The starting design was a 72-residue minibinder against an 8-oxo-dGTP diphosphatase from Planctomycetota, or possibly one domain of that enzyme. All structures and outcomes here were computed, and none was confirmed by experiment.

Target sequence: MIGVVVREGRFLLIRRSAHVVAPRYYCFPGGGIHPGESEEEALVREFREELAVEVRPIRKIWRSVTPWQVQLSWWSAEIRGETCPTPNPAEVESVHWTTADEMANLPDSLPSNFEFLQAFRNGLIALRVEDAI

Starting binder: MEELFERIWAVLKREYPDSPRLQRKLYRKMKEFLARDLALARELAAASDRQLPMQVNEFAQDYAGKGSYVLR

The two are predicted to dock like this:
């Protein structure tokens, strides 16, 4: 499950740490759903673990399937309060607020980033005022 | 097909140099998956040297989970 946070036209991305699979690759914050956990609960937990922030899940904005047959649920979310995302260095090397153009040109990006970007630019994913844009 | 698997193995050794058990596990799992999806295997065989590692690492994330650490 994947969290989409937007501020001033920029998407919140992370660079994965050297200590996890897909090391040093750019991706959206997120992770797997634990047994008995809702998608919203997983989103809140992942942002807490990776970035030490509380988020409010807003809505599911898209669903995708990777070539490896994994379903990804994409949720818009907003960071609660005045906290800044703080990388958990075990999982996250750095935090990046990127435009769509910047995201398209990042090296070492997971293919799902580009699938999201293509869907976003083609109008399949519409971010609304309610998505805290 | 053997050329594709040699390229995948090279990516795994480069990307996970300190995790030989993870290298072997991912290699075996990718081979099993691609044996059942010839169209994807052809697509990966045509992948550039820049594109192939992106796909290998997405596979790794999909099968090991995002919150998993690289095994050492």
């Amino acid at each position: 499950m994947i969290g989409v946070v937007v501020r001033e036209g920029r998407f919140l991305l992370i660079r994965r740490s050297a200590h996890v699979v897909a090391p040093r690759y750019y991706c959206f914050p997120g992770g797997g759903i634990h047994p008995g956990e809702s998608e919203e609960e997983a989103l809140v937990r992942e942002f807490r673990e990776e970035l030490a922030v509380e988020v409010r899940p807003i809505r599911k904005i898209w669903r995708s399937v990777t070539p490896w047959q994994v379903q990804l649920s994409w949720w818009s979310a907003e960071i609660r309060g005045e906290t800044c995302p703080t990388p958990n260095p075990a999982e996250v090397e750095s935090v990046h607020w990127t435009t769509a153009d910047e995201m398209a040109n990042l090296p070492d990006s997971l293919p799902s980033n580009f699938e999201f970007l293509q869907a976003f630019r083609n109008g399949l994913i519409a971010l609304r005022v309610e998505d805290a844009i | 097909m053997e050329e594709l698997f040699e390229r995948i193995w090279a990516v795994l050794k480069r990307e996970y140099p300190d995790s030989p058990r993870l290298q072997r596990k991912l290699y075996r799992k990718m081979k099993e998956f691609l044996a059942r999806d010839l169209a994807l295997a052809r697509e990966l065989a045509a992948a550039s040297d820049r594109q192939l590692p992106m796909q290998v690492n997405e596979f790794a994330q999909d099968y090991a989970g995002k919150g998993s650490y690289v095994l050492r």

The binder gathered M30, F33, L34, L40, L44, F59 and Y63 around W68, a tryptophan on a target loop. Along its fourth helix, N57, E58 and D62 hydrogen-bonded to the target's Y25, S112 and T66, respectively. The binder's Y16 and its tail lay along the target loop from H19 to P23, while K66 reached the target's G30 and G31. Each trial edited the best design so far, called the reference, and was compared with it.

The first trial, Y16F/A60V, made predicted binding much worse. The binder's Y16 had rested against the target's V21 and P23 and hydrogen-bonded to the backbone of A22. Phenylalanine, which lacks the hydroxyl, kept only V21, while V60 on helix 4 pressed closer to that same residue. New backbone hydrogen bonds appeared along the binder's tail, but evidently did not compensate.

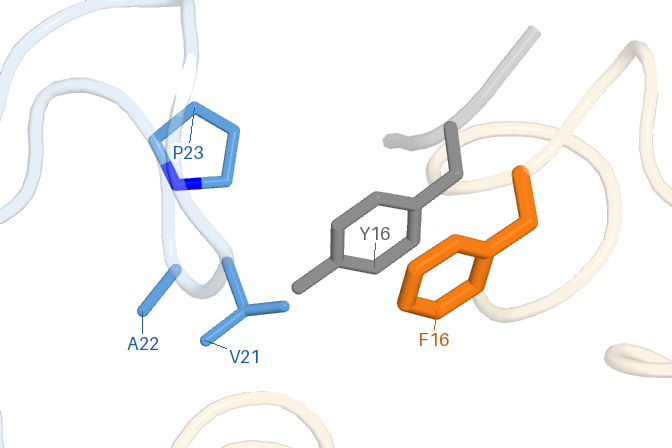
Y16F beside the target's V21, A22 and P23, with the old side chain gray, the new one orange and target residues blue. Here and below, any dashes link polar atoms that lie close in one sampled model; the text follows the consensus of the predictions, so the two can differ.

The expected effect of F59H/V70A on affinity was severely detrimental. F59 on helix 4 had touched the target's W68, and V70 in the binder's tail had touched H19 and V20. The variant could not be placed reliably on the target. A more polar ring and a shorter side chain may each have weakened a nonpolar contact.

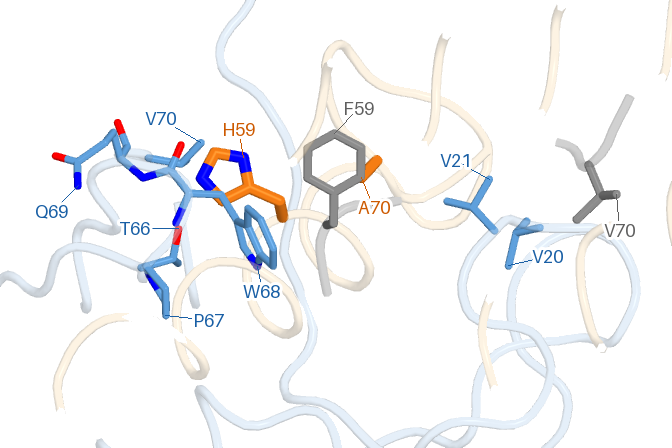
F59H/V70A laid onto the reference pose, near the target's V20, V21 and T66 to V70.

Carrying A60V alone, the binder was predicted to bind worse than the reference. Alanine had only grazed the target's V21. Valine made fuller contact, but the hydrogen bond from the binder's Y63 to the W68 backbone disappeared. A branched side chain may fit awkwardly at this spot on the helix. The loss was smaller than with Y16F/A60V, suggesting that removing the tyrosine hydroxyl had added a cost of its own.

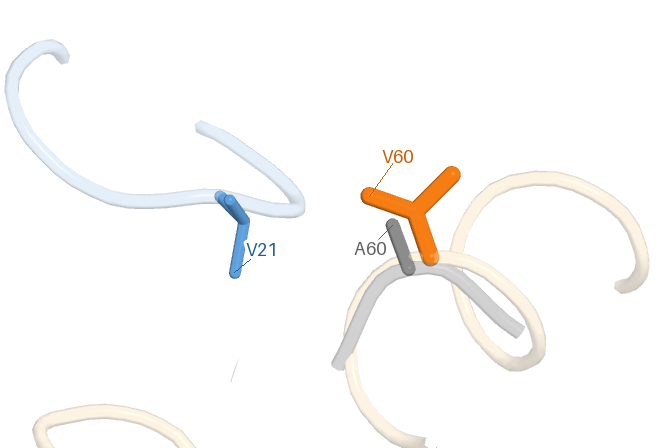
A60V next to the target's V21.

The predicted effect of L22E/L44N was far weaker binding. L22 on helix 2 had just brushed the target's V21, while L44 on helix 3 helped enclose W68. No dependable bound arrangement emerged. Replacing two leucines with polar residues could have disturbed the interface or the binder's own core.

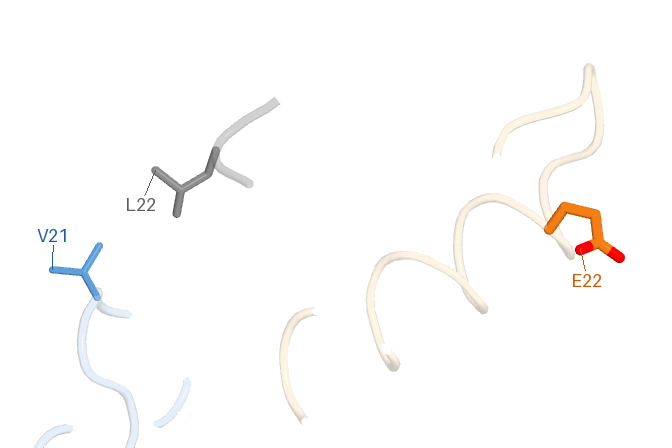
L22E laid onto the reference pose, beside the target's V21.

With Y69W, predicted binding stayed about level with the reference. This tail position gave up its contact with the target's V20 and formed a backbone-to-backbone hydrogen bond with V21. Such a bond does not use the side chain, and the larger ring brought no apparent advantage.

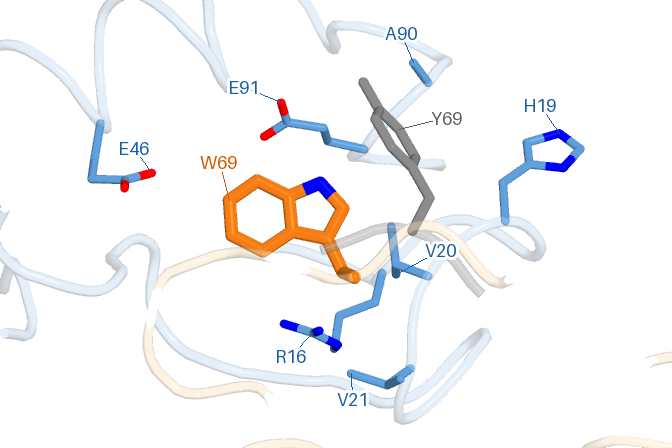
Y69W among the target's R16, H19 to V21, E46, A90 and E91.

No real change in affinity was expected from Q61L. The glutamine, on helix 4, had lain within faint reach of the target's R16, V21 and L110, and leucine settled against V21. The binder's Y63 again lost its hydrogen bond to W68, this time with no net penalty, so that bond alone was unlikely to explain the A60V result.

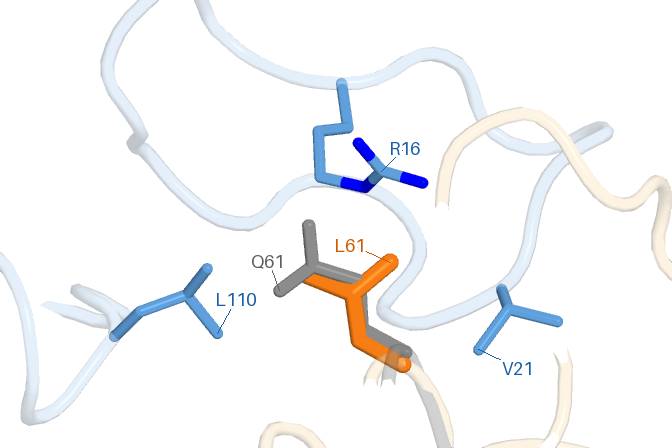
Q61L with the target's R16, V21 and L110.

A binder carrying F33W was modelled to bind much like the reference. Both rings at this helix 2 position lay against the target's W68 and Q69, and the Y63 hydrogen bond dropped out once more. There seemed to be room for a larger aromatic, but it found no new partner.

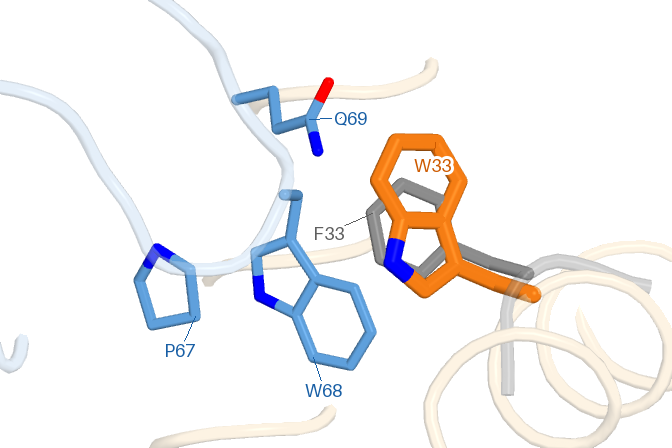
F33W against the target's P67, W68 and Q69.

L40F/Y69R was predicted to strengthen binding, and it became the reference. On helix 3, phenylalanine kept leucine's contacts with the target's P67 and W68, offering a flat ring to two cyclic side chains. In the tail, arginine touched the target's A90 where tyrosine had touched V20. The binder's Q55 also gained hydrogen bonds to W68, through both backbone and side chain, while Y63 lost its own. A better seat for W68 is a plausible explanation, though neither edit was tested alone.

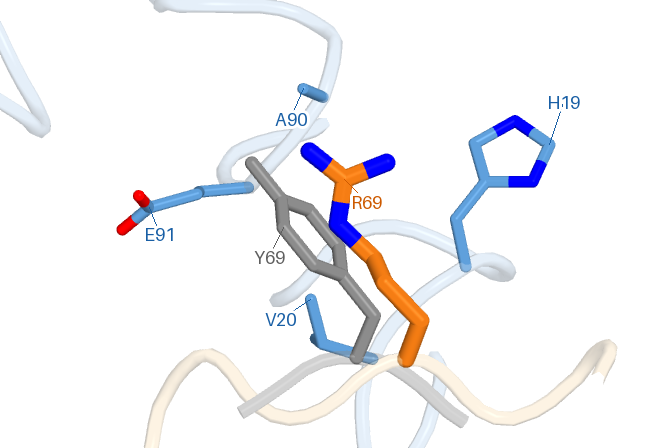
Y69R near the target's H19, V20, A90 and E91.

Against this new reference, K66A/S68V lowered predicted affinity. In the reference, the binder's K66 hydrogen-bonded to the target backbone at F28 and G30 and formed a salt bridge with E50, despite the like charge of R16 nearby. Alanine merely touched G31 and G32. Further along the tail, S68 had shared a backbone hydrogen bond with the target's V21, whereas valine only skimmed V20 and V21. The loss of these polar anchors probably outweighed a new salt bridge between the binder's R69 and the target's E91.

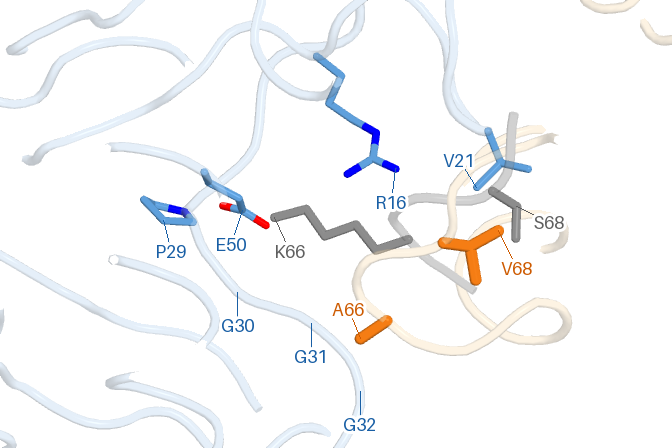
K66A/S68V with the target's R16, V21, P29 to G32 and E50.

The computed effect of M30D was a steep fall in affinity. Methionine on helix 2 had formed part of the nonpolar lining around the target's W68, and with aspartate the binder had no convincing placement. As this was a single edit, the loss belonged to position 30. A short, charged side chain is costly to bury and would cover a tryptophan poorly.

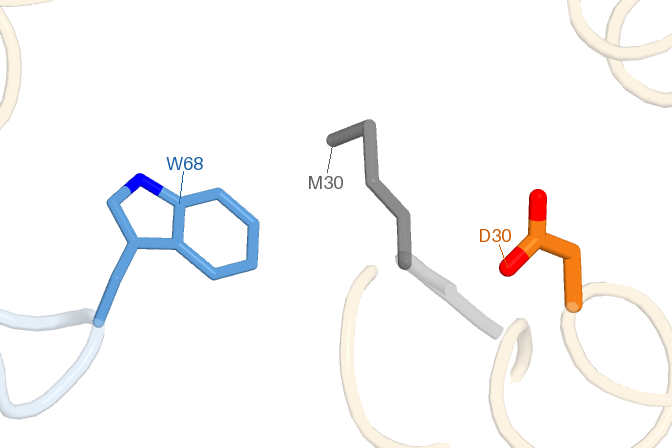
M30D laid onto the reference pose, beside the target's W68.

Carrying Q55N/F59K, the binder was expected to bind far worse. Both helix 4 residues had met the target's W68, Q55 through hydrogen bonds and F59 through its ring, and Q55 had also touched P111. The variant's position on the target was uncertain. Asparagine may have been too short to keep glutamine's reach, and lysine put a charge in a nonpolar cluster. Both replacements of F59 had accompanied large losses, though always alongside another edit.

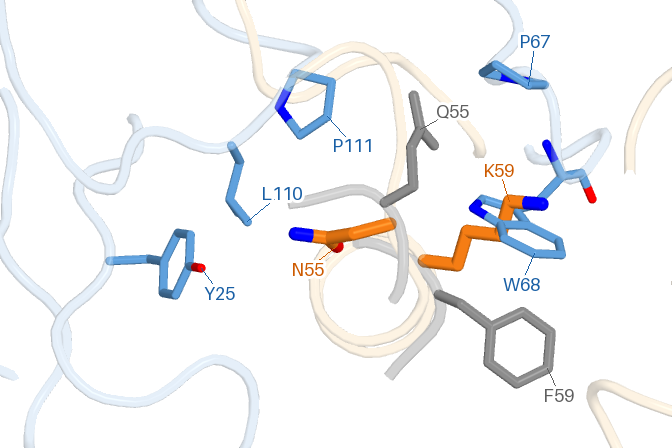
Q55N/F59K laid onto the reference pose, with the target's Y25, P67, W68, L110 and P111.

L22Q/N57I was predicted to weaken binding greatly. N57 on helix 4 had contacted the target's A22 and Y25 and hydrogen-bonded to Y25, which an isoleucine side chain cannot do. No trustworthy complex was obtained. However, L22 had again been made polar, and since it scarcely reached the target, it may matter for holding the binder's fold together.

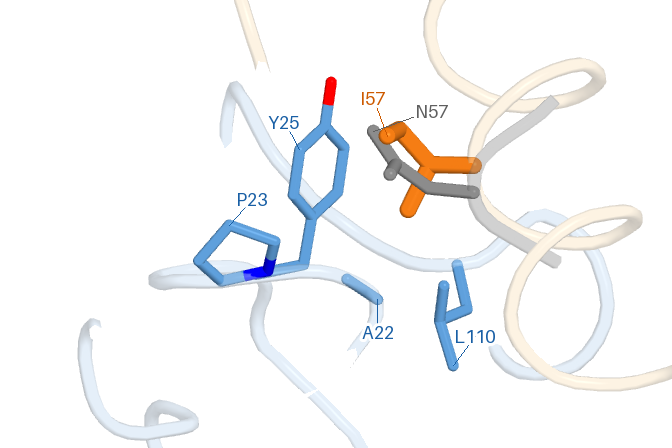
N57I near the target's A22, P23, Y25 and L110.

With D62L, predicted binding improved, and the edit was carried forward. The aspartate on helix 4 had hydrogen-bonded to the target's T66 in the starting design, but in the reference it touched only the target's V70. Leucine reached T66, W68 and V70 together. Trading a charge with no partner for a nonpolar side chain probably suited this greasy patch, even though the binder's Q61 lost a hydrogen bond to R16 and its tail lost a contact with H19.

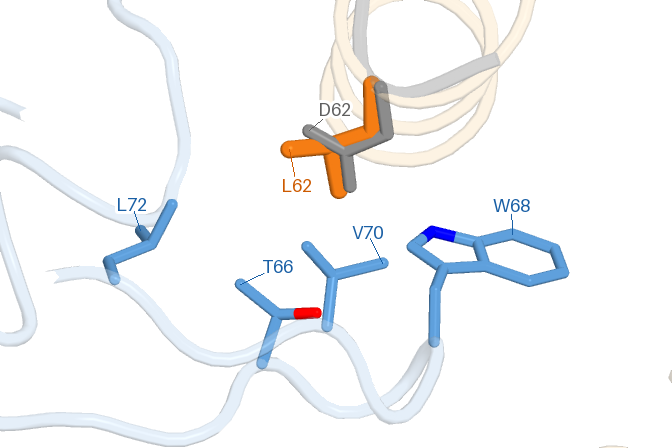
D62L against the target's T66, W68, V70 and L72.

K25R/Y63K had no appreciable expected effect on affinity. Position 25 on helix 2 made no lasting target contact with either side chain. Y63 on helix 4 was by now only loosely touching the target's W68 and V70, and lysine leaned on that valine. The binder's K66 gained a salt bridge with E49 but also approached the positive R45, changes that may have offset each other.

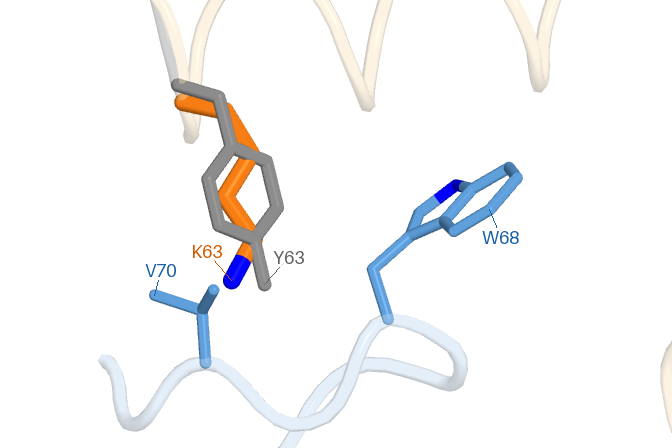
Y63K beside the target's W68 and V70.

Carrying N57H/R72D, the binder was predicted to bind better, and this pair joined the reference. Histidine kept the contacts with the target's A22 and Y25 without asparagine's hydrogen bond, so that bond appeared dispensable. Its ring may sit well against the tyrosine. Position 72, at the binder's tip, had no stable target contact before or after. Elsewhere, the binder's K66 regained its salt bridge with E50, S68 met V21 and V70 returned to H19. The tail seemed better seated, but the credit could not be divided between the edits.

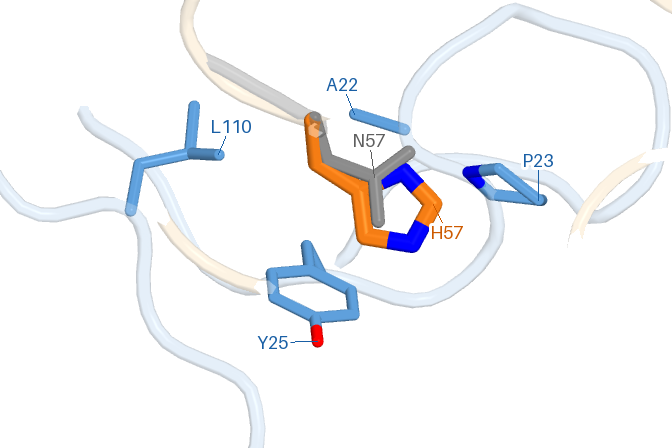
N57H with the target's A22, P23, Y25 and L110.

D37N was expected to leave binding neither stronger nor weaker. Aspartate in this binder loop had hovered at the edge of the target's P67 and Q69, and asparagine formed a hydrogen bond with Q69. A bond at the rim competes with water, which may be why it added so little.

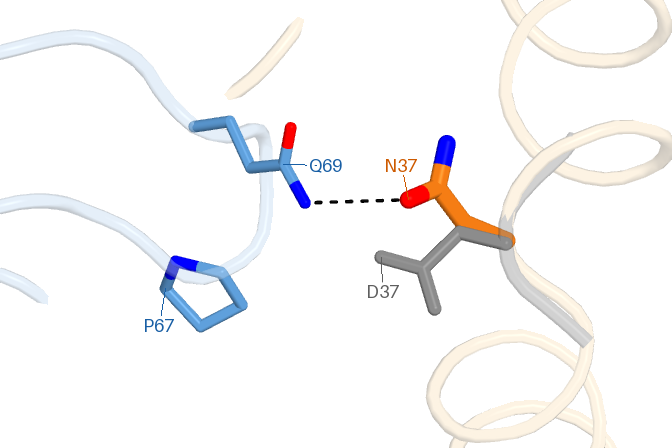
D37N near the target's P67 and Q69.

With E58N/R69K, predicted binding deteriorated sharply. E58 on helix 4 had rested on the target's P111 and hydrogen-bonded to both the backbone and side chain of S112, despite the nearby negative E115. R69 had only glancing contact with H19, V20 and A90. The variant could not be positioned with confidence. Losing glutamate's reach and charge seems the likelier cause, although it was not isolated.

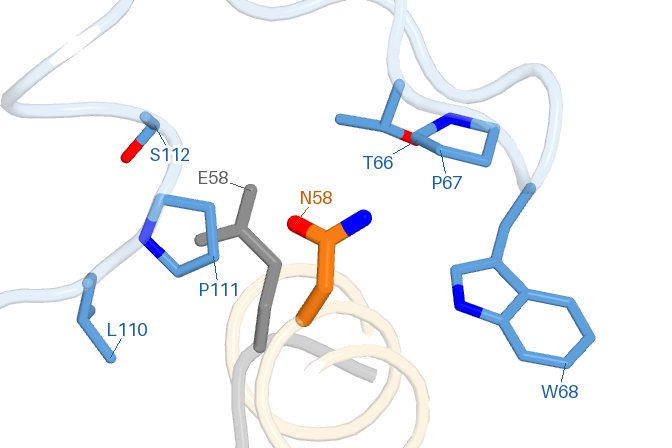
E58N with the target's T66 to W68 and L110 to S112.

The best design overall combined L40F/Y69R, D62L and N57H/R72D. It was predicted to bind far better than the starting design, and its interface was modelled with confidence.

Final binder: MEELFERIWAVLKREYPDSPRLQRKLYRKMKEFLARDLAFARELAAASDRQLPMQVHEFAQLYAGKGSRVLD

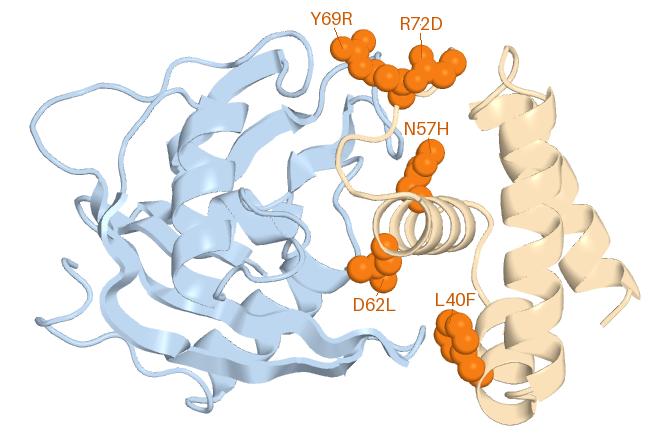
The final complex, with the target pale blue, the binder pale orange and the side chains changed from the start as orange spheres.

Above all, the predictions favored a nonpolar enclosure for the target's W68, built from binder residues M30, F33, L34, F40, L44, F59 and L62, with Q55 supplying hydrogen bonds. The clearest evidence came from single edits: leucine outdid aspartate at 62, and methionine far outdid aspartate at 30. Around that center, the favored design had Y16 bonded to the target's A22 backbone, H57 against Y25, E58 bonded to S112, K66 reaching E50 and the neighboring backbone, and S68 and V70 following the target's H19 to V21. Support for these came from paired edits and was less certain.

The predictions argued against polar or charged replacements at binder positions 22, 30, 44 and 59, valine at 60, and shortening the polar anchors. Larger rings at 33 or 69 and an extra hydrogen bond at 37 were tolerated, but brought no computed gain.